# A minibinder against a Clonorchis sinensis lipid-recognition protein

The starting design was an 87-residue minibinder directed at an MD-2-related lipid-recognition domain-containing protein from Clonorchis sinensis. All structures and binding outcomes here were predicted by computer, and none was measured.

Target sequence: MVFEPTKKFLTIVPWVRVTGHFGLNYWSKFPSPYVDGCSFTEPPCPVQPGRFYTTTIQTKVPNKQYNNKVQIALSDQNSKTIACVELHLVIQP

Starting design: RIRVDAEQELPEDASPRIRRLARSLPREVSLYPDDDGGVVLARARVEADDRSDRLTIVFRFLVIPPEILRGLSAEVLARLARELARQ

Predicted starting complex, target first:
């Protein structure tokens, strides 16, 4: 009998969706270096069941008036959502 | 000035069972269905730093495979969620 590994996520990819003018929004990947979410994950990838993992993402916000919703998500190697948070983001230059 | 309020939401495709389990969890913790019938238990926290115009987003999560999920009591799940939220 061959036992397969119990790995769950080989990669972690962070995404952002900003609610824009006229309701336009779409998911975009974070730029380098954050496109490789595993580099910002402790313990490192691959992710295994039963352990707590922490992924930390930092991003600069534009110096521009904004008062709307932003979603930030992590996906696996198949673009399947791992977790998502919705923010109400207010920027007042 | 950067102000942020964060809220985790269940995915729209969450099953009724997942929705029932999620009701007993702390507000900042949520369940995300996995492809194999398990779940990801996750908390996100967002911190703003006006001085550098940065947001820091910290996800903390635990993957629960389906064979473990089927055997979990609501009490044990709530304990895991509280542990996840303690940070």
């Amino acid at each position: 009998m061959v036992f397969e590994p119990t790995k769950k996520f080989l990669t972690i990819v962070p995404w952002v969706r900003v609610t824009g003018h006229f309701g336009l929004n779409y998911w975009s990947k974070f730029p380098s270096p954050y496109v490789d979410g595993c580099s910002f994950t402790e313990p490192p990838c691959p992710v295994q069941p039963g352990r707590f993992y922490t992924t930390t993402i930092q991003t600069k916000v534009p110096n521009k008036q904004y008062n709307n919703k932003v979603q930030i998500a992590l996906s696996d190697q198949n673009s399947k959502t791992i977790a998502c948070v919705e923010l109400h983001l207010v920027i007042q230059p | 000035r950067i102000r942020v309020d964060a809220e985790q939401e269940l995915p729209e495709d969450a099953s009724p069972r997942i929705r029932r389990l999620a009701r007993s969890l702390p507000r900042e913790v949520s369940l995300y269905p996995d492809d194999d019938g398990g779940v990801v238990l996750a908390r996100a926290r967002v911190e703003a730093d006006d001085r550098s115009d940065r947001l820091t987003i910290v996800f903390r999560f635990l993957v629960i495979p389906p064979e473990i999920l089927r055997g979990l009591s609501a009490e044990v799940l709530a304990r895991l969620a509280r542990e996840l939220a303690r940070q």

Binder strand 1 paired with the target backbone from Glu86 to Gln92, and strand 4 paired with the stretch from Gly50 to Val61. Between them, binder Leu55, Ile57, Phe59 and Phe61 met largely nonpolar target side chains. Binder Tyr32 lay against target residues 82 to 84, while nearby aspartates formed salt bridges with target Lys8 and Lys80. Each design below mutated the current lead, initially this starting binder.

## The paired strands

After valine 4 to arginine and leucine 62 to aspartate, predicted affinity was lower. Binder Arg4 still touched target Leu87, but strand 1 lost backbone hydrogen bonds to target His88, Val90 and Gln92. Binder Asp62 kept target Phe52 while losing Gly50 and Arg51. Both mutations put charge into nonpolar contacts, so either could have been responsible.

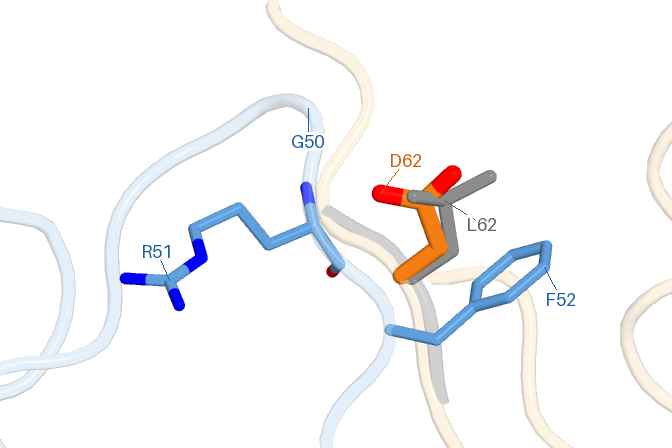
Leucine 62 to aspartate beside target Gly50, Arg51 and Phe52, with the old side chain gray, the new one orange and target residues blue. Each close-up shows one of several predicted models, with close polar atoms joined by dashes; only those that persist from model to model count as bonds in the text.

Once isoleucine 57 to lysine was combined with leucine 62 to aspartate, the modelled interaction was severely undermined. The binder could no longer be placed reliably. Its Ile57 had packed against target Ile72, and burying a lysine there probably added to any cost of Asp62.

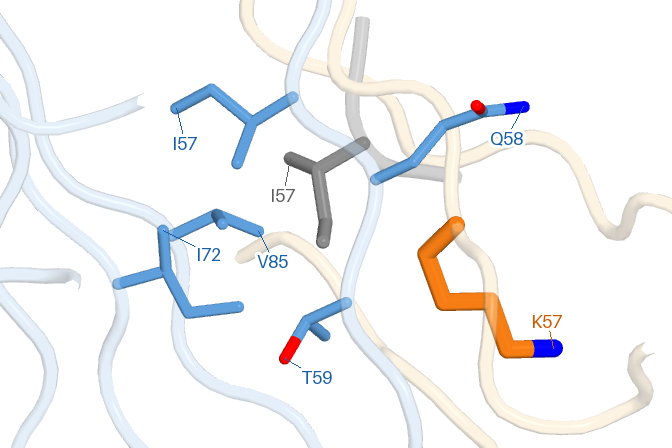
Isoleucine 57 to lysine, overlaid on the earlier pose, near target Ile57, Ile72 and Val85.

It seemed that aspartate 53 to proline, threonine 56 to histidine, arginine 60 to alanine and valine 63 to glycine together left predicted affinity lower. Binder Pro53 kept the backbone bond to target Val61, but His56 lost the hydrogen bond to target Gln58, and Ala60 no longer reached target Phe52. Binder Gly63 gave up packing on target Lys8, Phe9 and Pro49, plausibly leaving that patch uncovered.

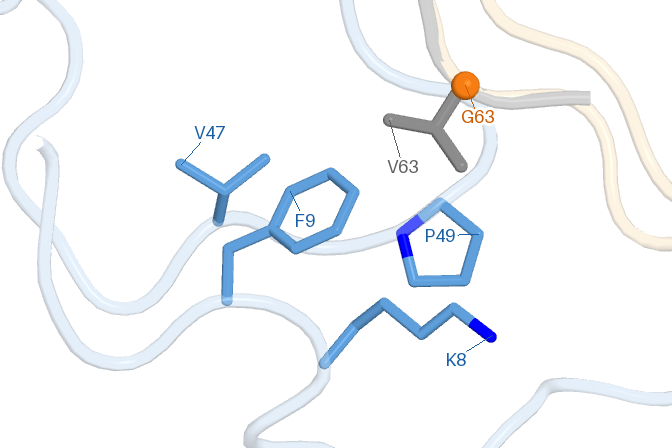
Valine 63 to glycine beside target Lys8, Phe9, Val47 and Pro49.

What glutamate 9 to valine, aspartate 34 to alanine, aspartate 53 to glycine and arginine 60 to alanine did to computed binding was essentially nothing. Binder Val9 removed a like charge beside target Glu86 and reached Cys84, while binder Gly53 kept its backbone bond. The alanines lost the salt bridge to target Lys8 and the packing on Phe52, so gains and losses may have cancelled.

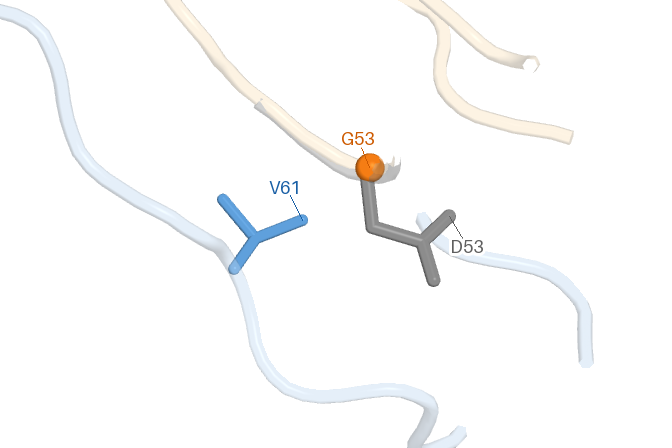
Aspartate 53 to glycine beside target Val61.

After arginine 1 to glutamate, glutamate 7 to arginine, leucine 62 to phenylalanine and proline 65 to lysine, predicted affinity was about the same. Binder Arg7 added a salt bridge to target Glu86, and the other positions kept their partners. Binder Phe62 covered target Gly50 to Phe52 as leucine had, suggesting room for a larger nonpolar group.

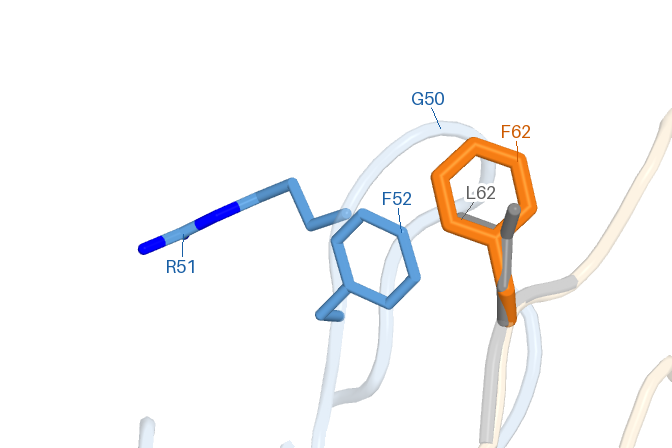
Leucine 62 to phenylalanine against target Gly50, Arg51 and Phe52.

Once aspartate 5 to glutamate and arginine 54 to glutamate were made, the modelled interaction was preserved. Binder Glu5 retained the backbone bond to target His88. Binder Glu54 packed on target Thr59 and Lys60, which arginine had only grazed, but its complementary charge brought no evident benefit.

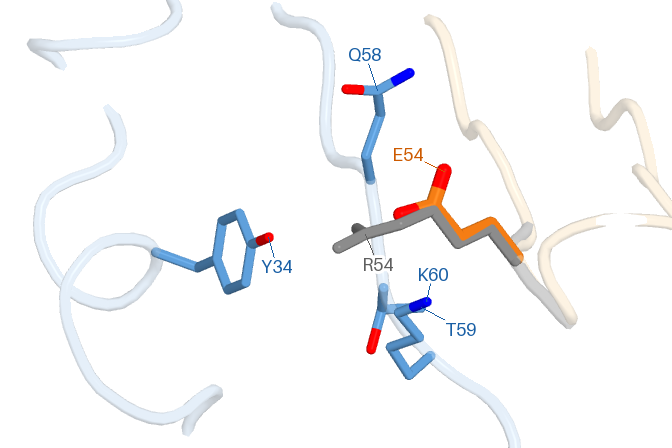
Arginine 54 to glutamate near target Gln58, Thr59 and Lys60.

## Strand 1 and the acidic loop

It appeared that glutamate 7 to isoleucine and aspartate 35 to tyrosine left predicted affinity about where it was. The backbone bond of binder residue 7 moved from target Glu86 to Cys84. Binder Tyr35 traded the salt bridge with target Lys80 for broader packing and hydrogen bonds to Asp76 and Asn78. Binder Tyr32 meanwhile lost its hydrogen bond to target Cys84, perhaps offsetting those gains.

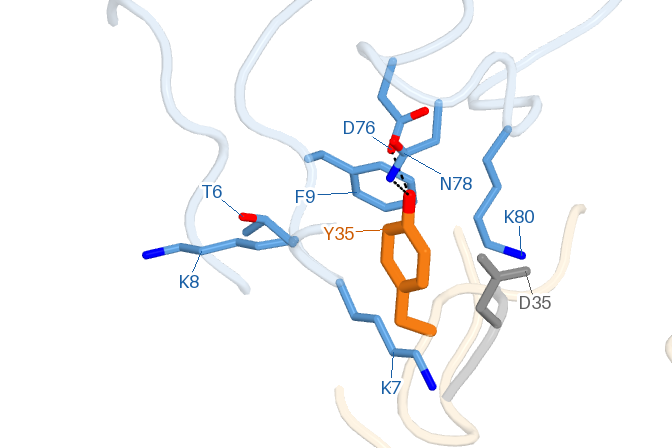
Aspartate 35 to tyrosine among target Lys8, Phe9, Asp76, Asn78 and Lys80.

The effect of arginine 1 to glycine with glutamate 7 to arginine was to improve predicted binding, and this design became the current lead. Binder Gly1 kept the backbone bond to target Gln92, while binder Arg7 replaced an acid facing target Glu86 with a salt bridge. That bridge had appeared earlier without a net gain, so the accompanying mutations probably mattered too.

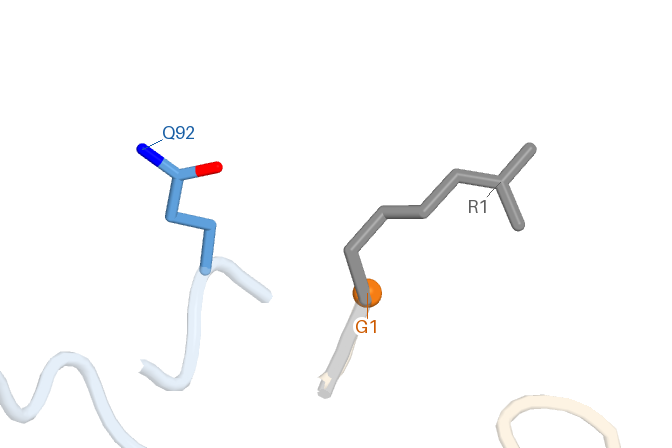
Arginine 1 to glycine beside target Gln92.

## The central contact surface

After tyrosine 32 to phenylalanine and arginine 54 to proline, predicted affinity was far lower. Binder Phe32 lost the hydrogen bond to target Cys84 and slid from Ile82 and Ala83 towards Val85. Binder Pro54 touched target Lys60, but its neighbour Asp53 lost the backbone bond to target Val61. Proline lacks an amide hydrogen and may have distorted the strand.

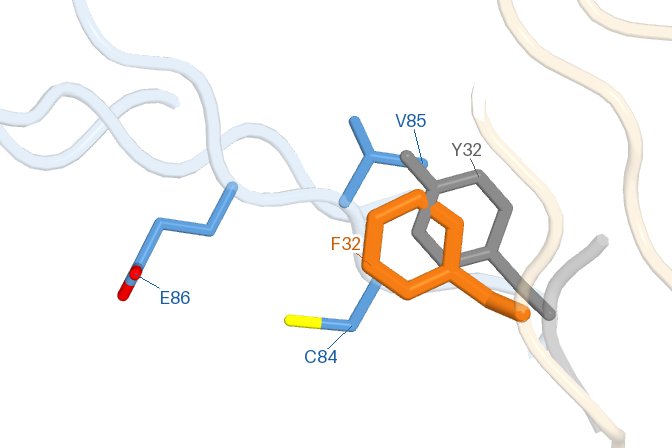
Tyrosine 32 to phenylalanine near target Cys84, Val85 and Glu86, with the old binder overlaid on the new pose.

Once alanine 42 to tyrosine and leucine 55 to asparagine were made, the modelled interaction was greatly weakened. The binder shifted, with Asn55 bonding to the backbone of target Val61 instead of Thr59, and binder Arg7 losing its backbone bond to target Glu86. Binder Tyr42 packed on target Val85, where alanine had only brushed Ala83. Added bulk or the loss of leucine's nonpolar packing could have displaced the strands.

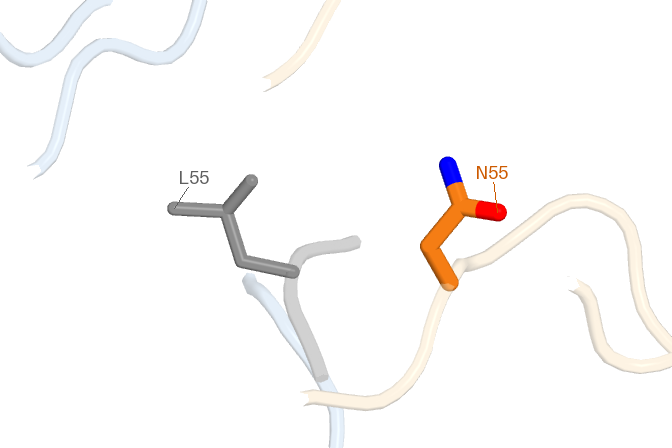
Leucine 55 to asparagine, with the old binder overlaid on the new pose and no target residue near enough to draw.

It seemed that glycine 1 to isoleucine, glutamate 9 to arginine, valine 58 to asparagine and phenylalanine 61 to histidine left predicted affinity lower. Binder Ile1 kept its backbone bond, Arg9 formed a salt bridge with target Glu86, and binder Asn58 gained a hydrogen bond to target Thr56. Binder His61 bonded to target Thr55 but lost Phe9, Val47 and Ile82. The smaller, more polar ring may have filled this pocket poorly.

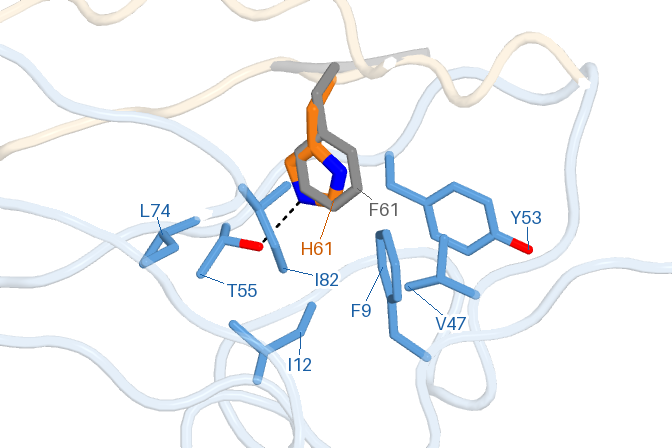
Phenylalanine 61 to histidine among target Phe9, Val47, Tyr53, Thr55 and Ile82.

The effect of glutamate 9 to valine, aspartate 53 to asparagine, valine 58 to asparagine and phenylalanine 61 to tyrosine was to improve computed binding, and all were carried into the current lead. Binder Tyr61 gave up target Phe9 and Ile82 but kept Val47 and Tyr53, reached Leu74 and hydrogen-bonded to Thr55. Binder Val9 removed the like charge near target Glu86, binder Asn58 bonded to target Thr56, and binder Asn53 retained its backbone pairing. Tyrosine plausibly combined pocket filling with a polar contact, although its contribution was not isolated.

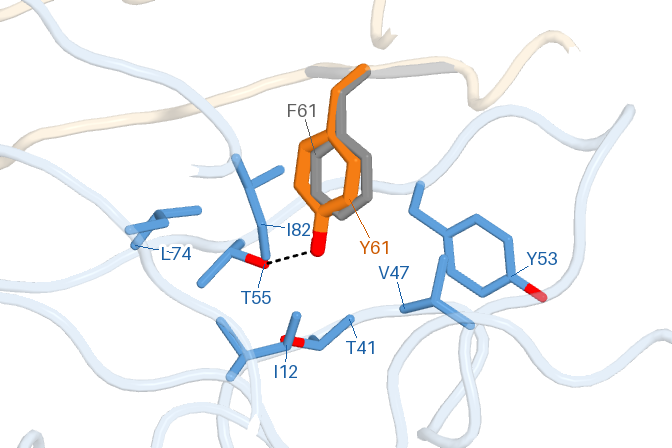
Phenylalanine 61 to tyrosine among target Val47, Tyr53, Thr55 and Leu74.

After tyrosine 32 to phenylalanine and aspartate 34 to asparagine, predicted affinity was essentially unchanged. Binder Phe32 kept its packing on target Thr81 to Cys84 without the hydrogen bond, and binder Asn34 lost the salt bridge to target Lys8. Neither polar contact seemed essential, which pointed to Pro54 as the likelier cause of the earlier large loss with Phe32.

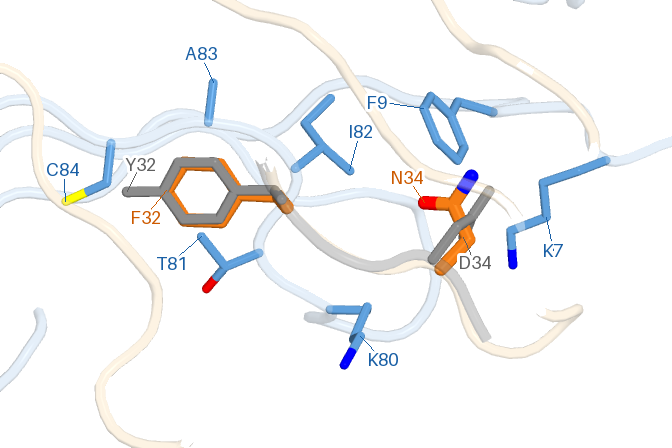
Tyrosine 32 to phenylalanine and aspartate 34 to asparagine near target Phe9 and Lys80 to Cys84.

Once valine 46 to isoleucine, leucine 55 to phenylalanine, tyrosine 61 to asparagine and leucine 62 to valine were made, the modelled interaction was weakened. Binder Ile46 and Val62 kept their partners, whereas Phe55 lost target Leu89. Binder Asn61 lost target Val47, Leu74 and the hydrogen bond to Thr55, again suggesting that this pocket suited a large aromatic ring.

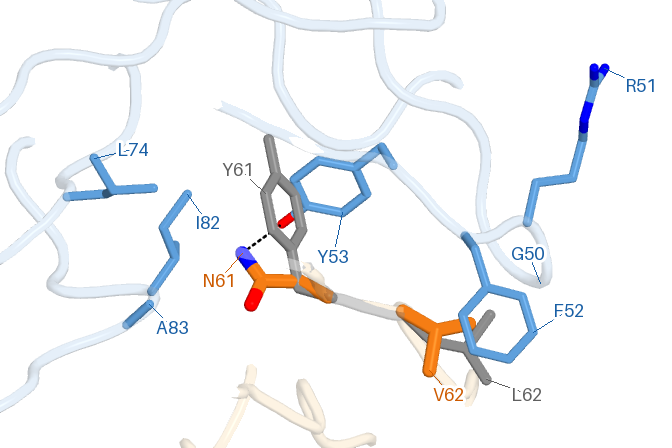
Tyrosine 61 to asparagine and leucine 62 to valine near target Gly50 to Tyr53 and Leu74.

It appeared that glycine 1 to leucine and leucine 55 to histidine left predicted affinity lower. Binder Leu1 retained the backbone bond to target Gln92. Binder His55 still touched target Val61 and Leu89 but no longer packed on Thr59, and some packing by binder Ile57 and Phe59 was also lost. A polar ring may have fitted less well than leucine.

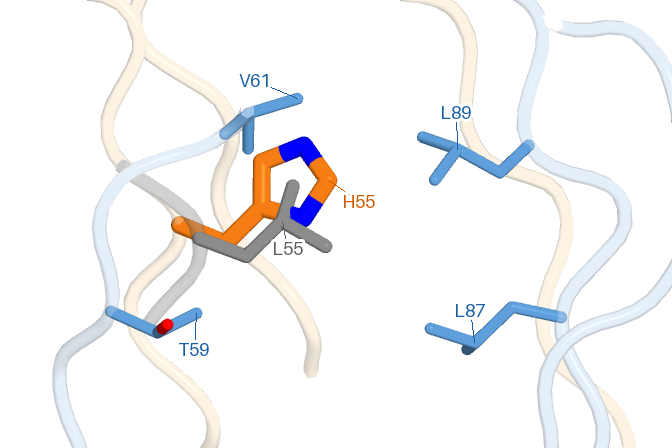
Leucine 55 to histidine among target Thr59, Val61, Leu87 and Leu89.

## The interface margins

Aspartate 36 to serine with arginine 54 to lysine did essentially nothing to computed binding. Binder Ser36 replaced a salt bridge to target Lys8 with a hydrogen bond. Binder Lys54 made only marginal contact with target Lys60, where arginine had packed despite their like charge. Both sites seemed tolerant of polar substitutions.

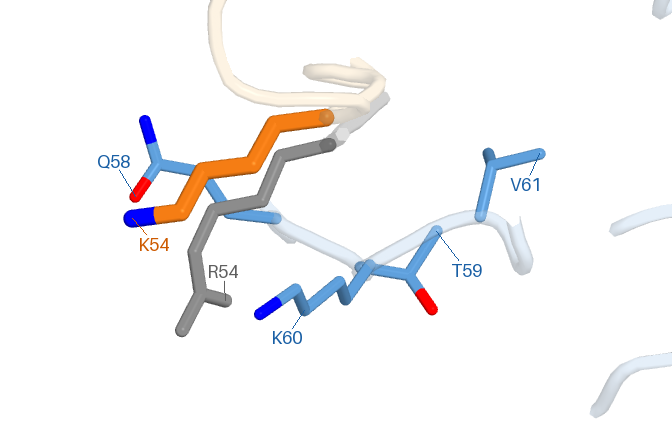
Arginine 54 to lysine near target Gln58, Thr59, Lys60 and Val61.

After threonine 56 to leucine and leucine 62 to isoleucine, predicted affinity was about the same. Binder Leu56 exchanged the hydrogen bond to target Gln58 for extra packing on target Thr56. Binder Ile62 preserved the contacts with target Gly50 to Phe52, as expected of a similar nonpolar side chain.

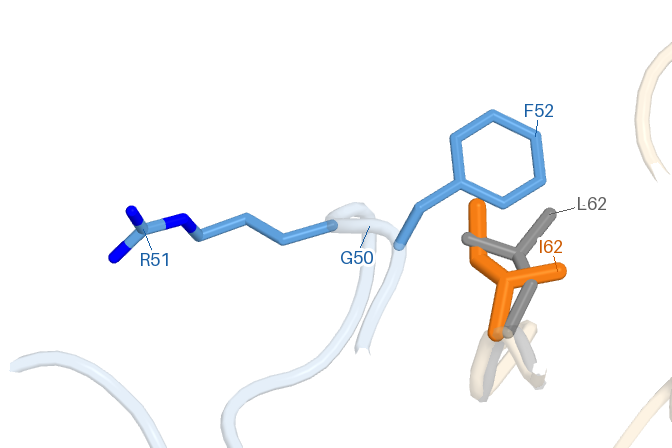
Leucine 62 to isoleucine against target Gly50, Arg51 and Phe52.

Once alanine 44 to glycine and threonine 56 to histidine were made, the modelled interaction was preserved. Binder Gly44 almost lost target Val85, which binder Val46 now contacted, perhaps compensating. Binder His56 packed on target Gln58 without hydrogen bonding, again suggesting that this bond was dispensable.

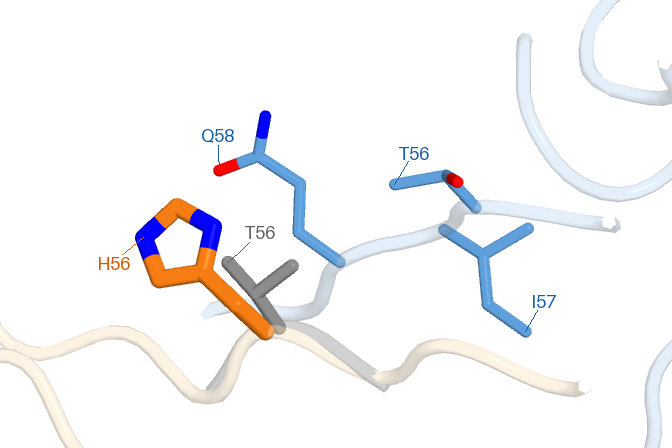
Threonine 56 to histidine beside target Thr56, Ile57 and Gln58.

## The whole interface

The best design carried arginine 1 to glycine, glutamate 7 to arginine, glutamate 9 to valine, aspartate 53 to asparagine, valine 58 to asparagine and phenylalanine 61 to tyrosine. Its interface was modelled confidently, and it was predicted to bind better than the starting design.

Final design: GIRVDARQVLPEDASPRIRRLARSLPREVSLYPDDDGGVVLARARVEADDRSNRLTINFRYLVIPPEILRGLSAEVLARLARELARQ

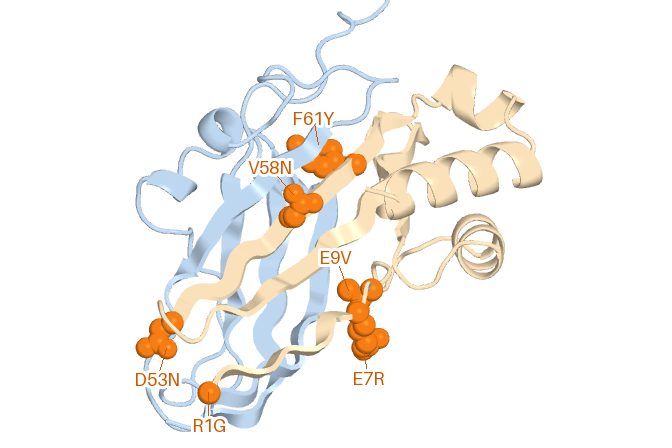
The final complex, with the target pale blue, the binder pale orange and side chains that differed from the start as orange spheres.

The predictions favored intact pairing of binder strands 1 and 4 with the target, around a nonpolar centre. On the binder, that meant leucine at 55, isoleucine at 57, the never-mutated Phe59, and a large aromatic at 61, with tyrosine able to reach target Thr55. They also favored nonpolar side chains at binder positions 4, 62 and 63, an aromatic at 32, and no acids facing target Glu86 from 7 or 9. Binder positions 34 to 36 and 56 tolerated varied replacements.

Lower predicted binding accompanied charge at binder positions 4 or 57, aspartate at 62, proline at 53 or 54, glycine at 63, tyrosine at 42, bulky aliphatic residues at 1, histidine or asparagine at 61, and every replacement tried for Leu55. Because mutations were always combined, these preferences remained inferences.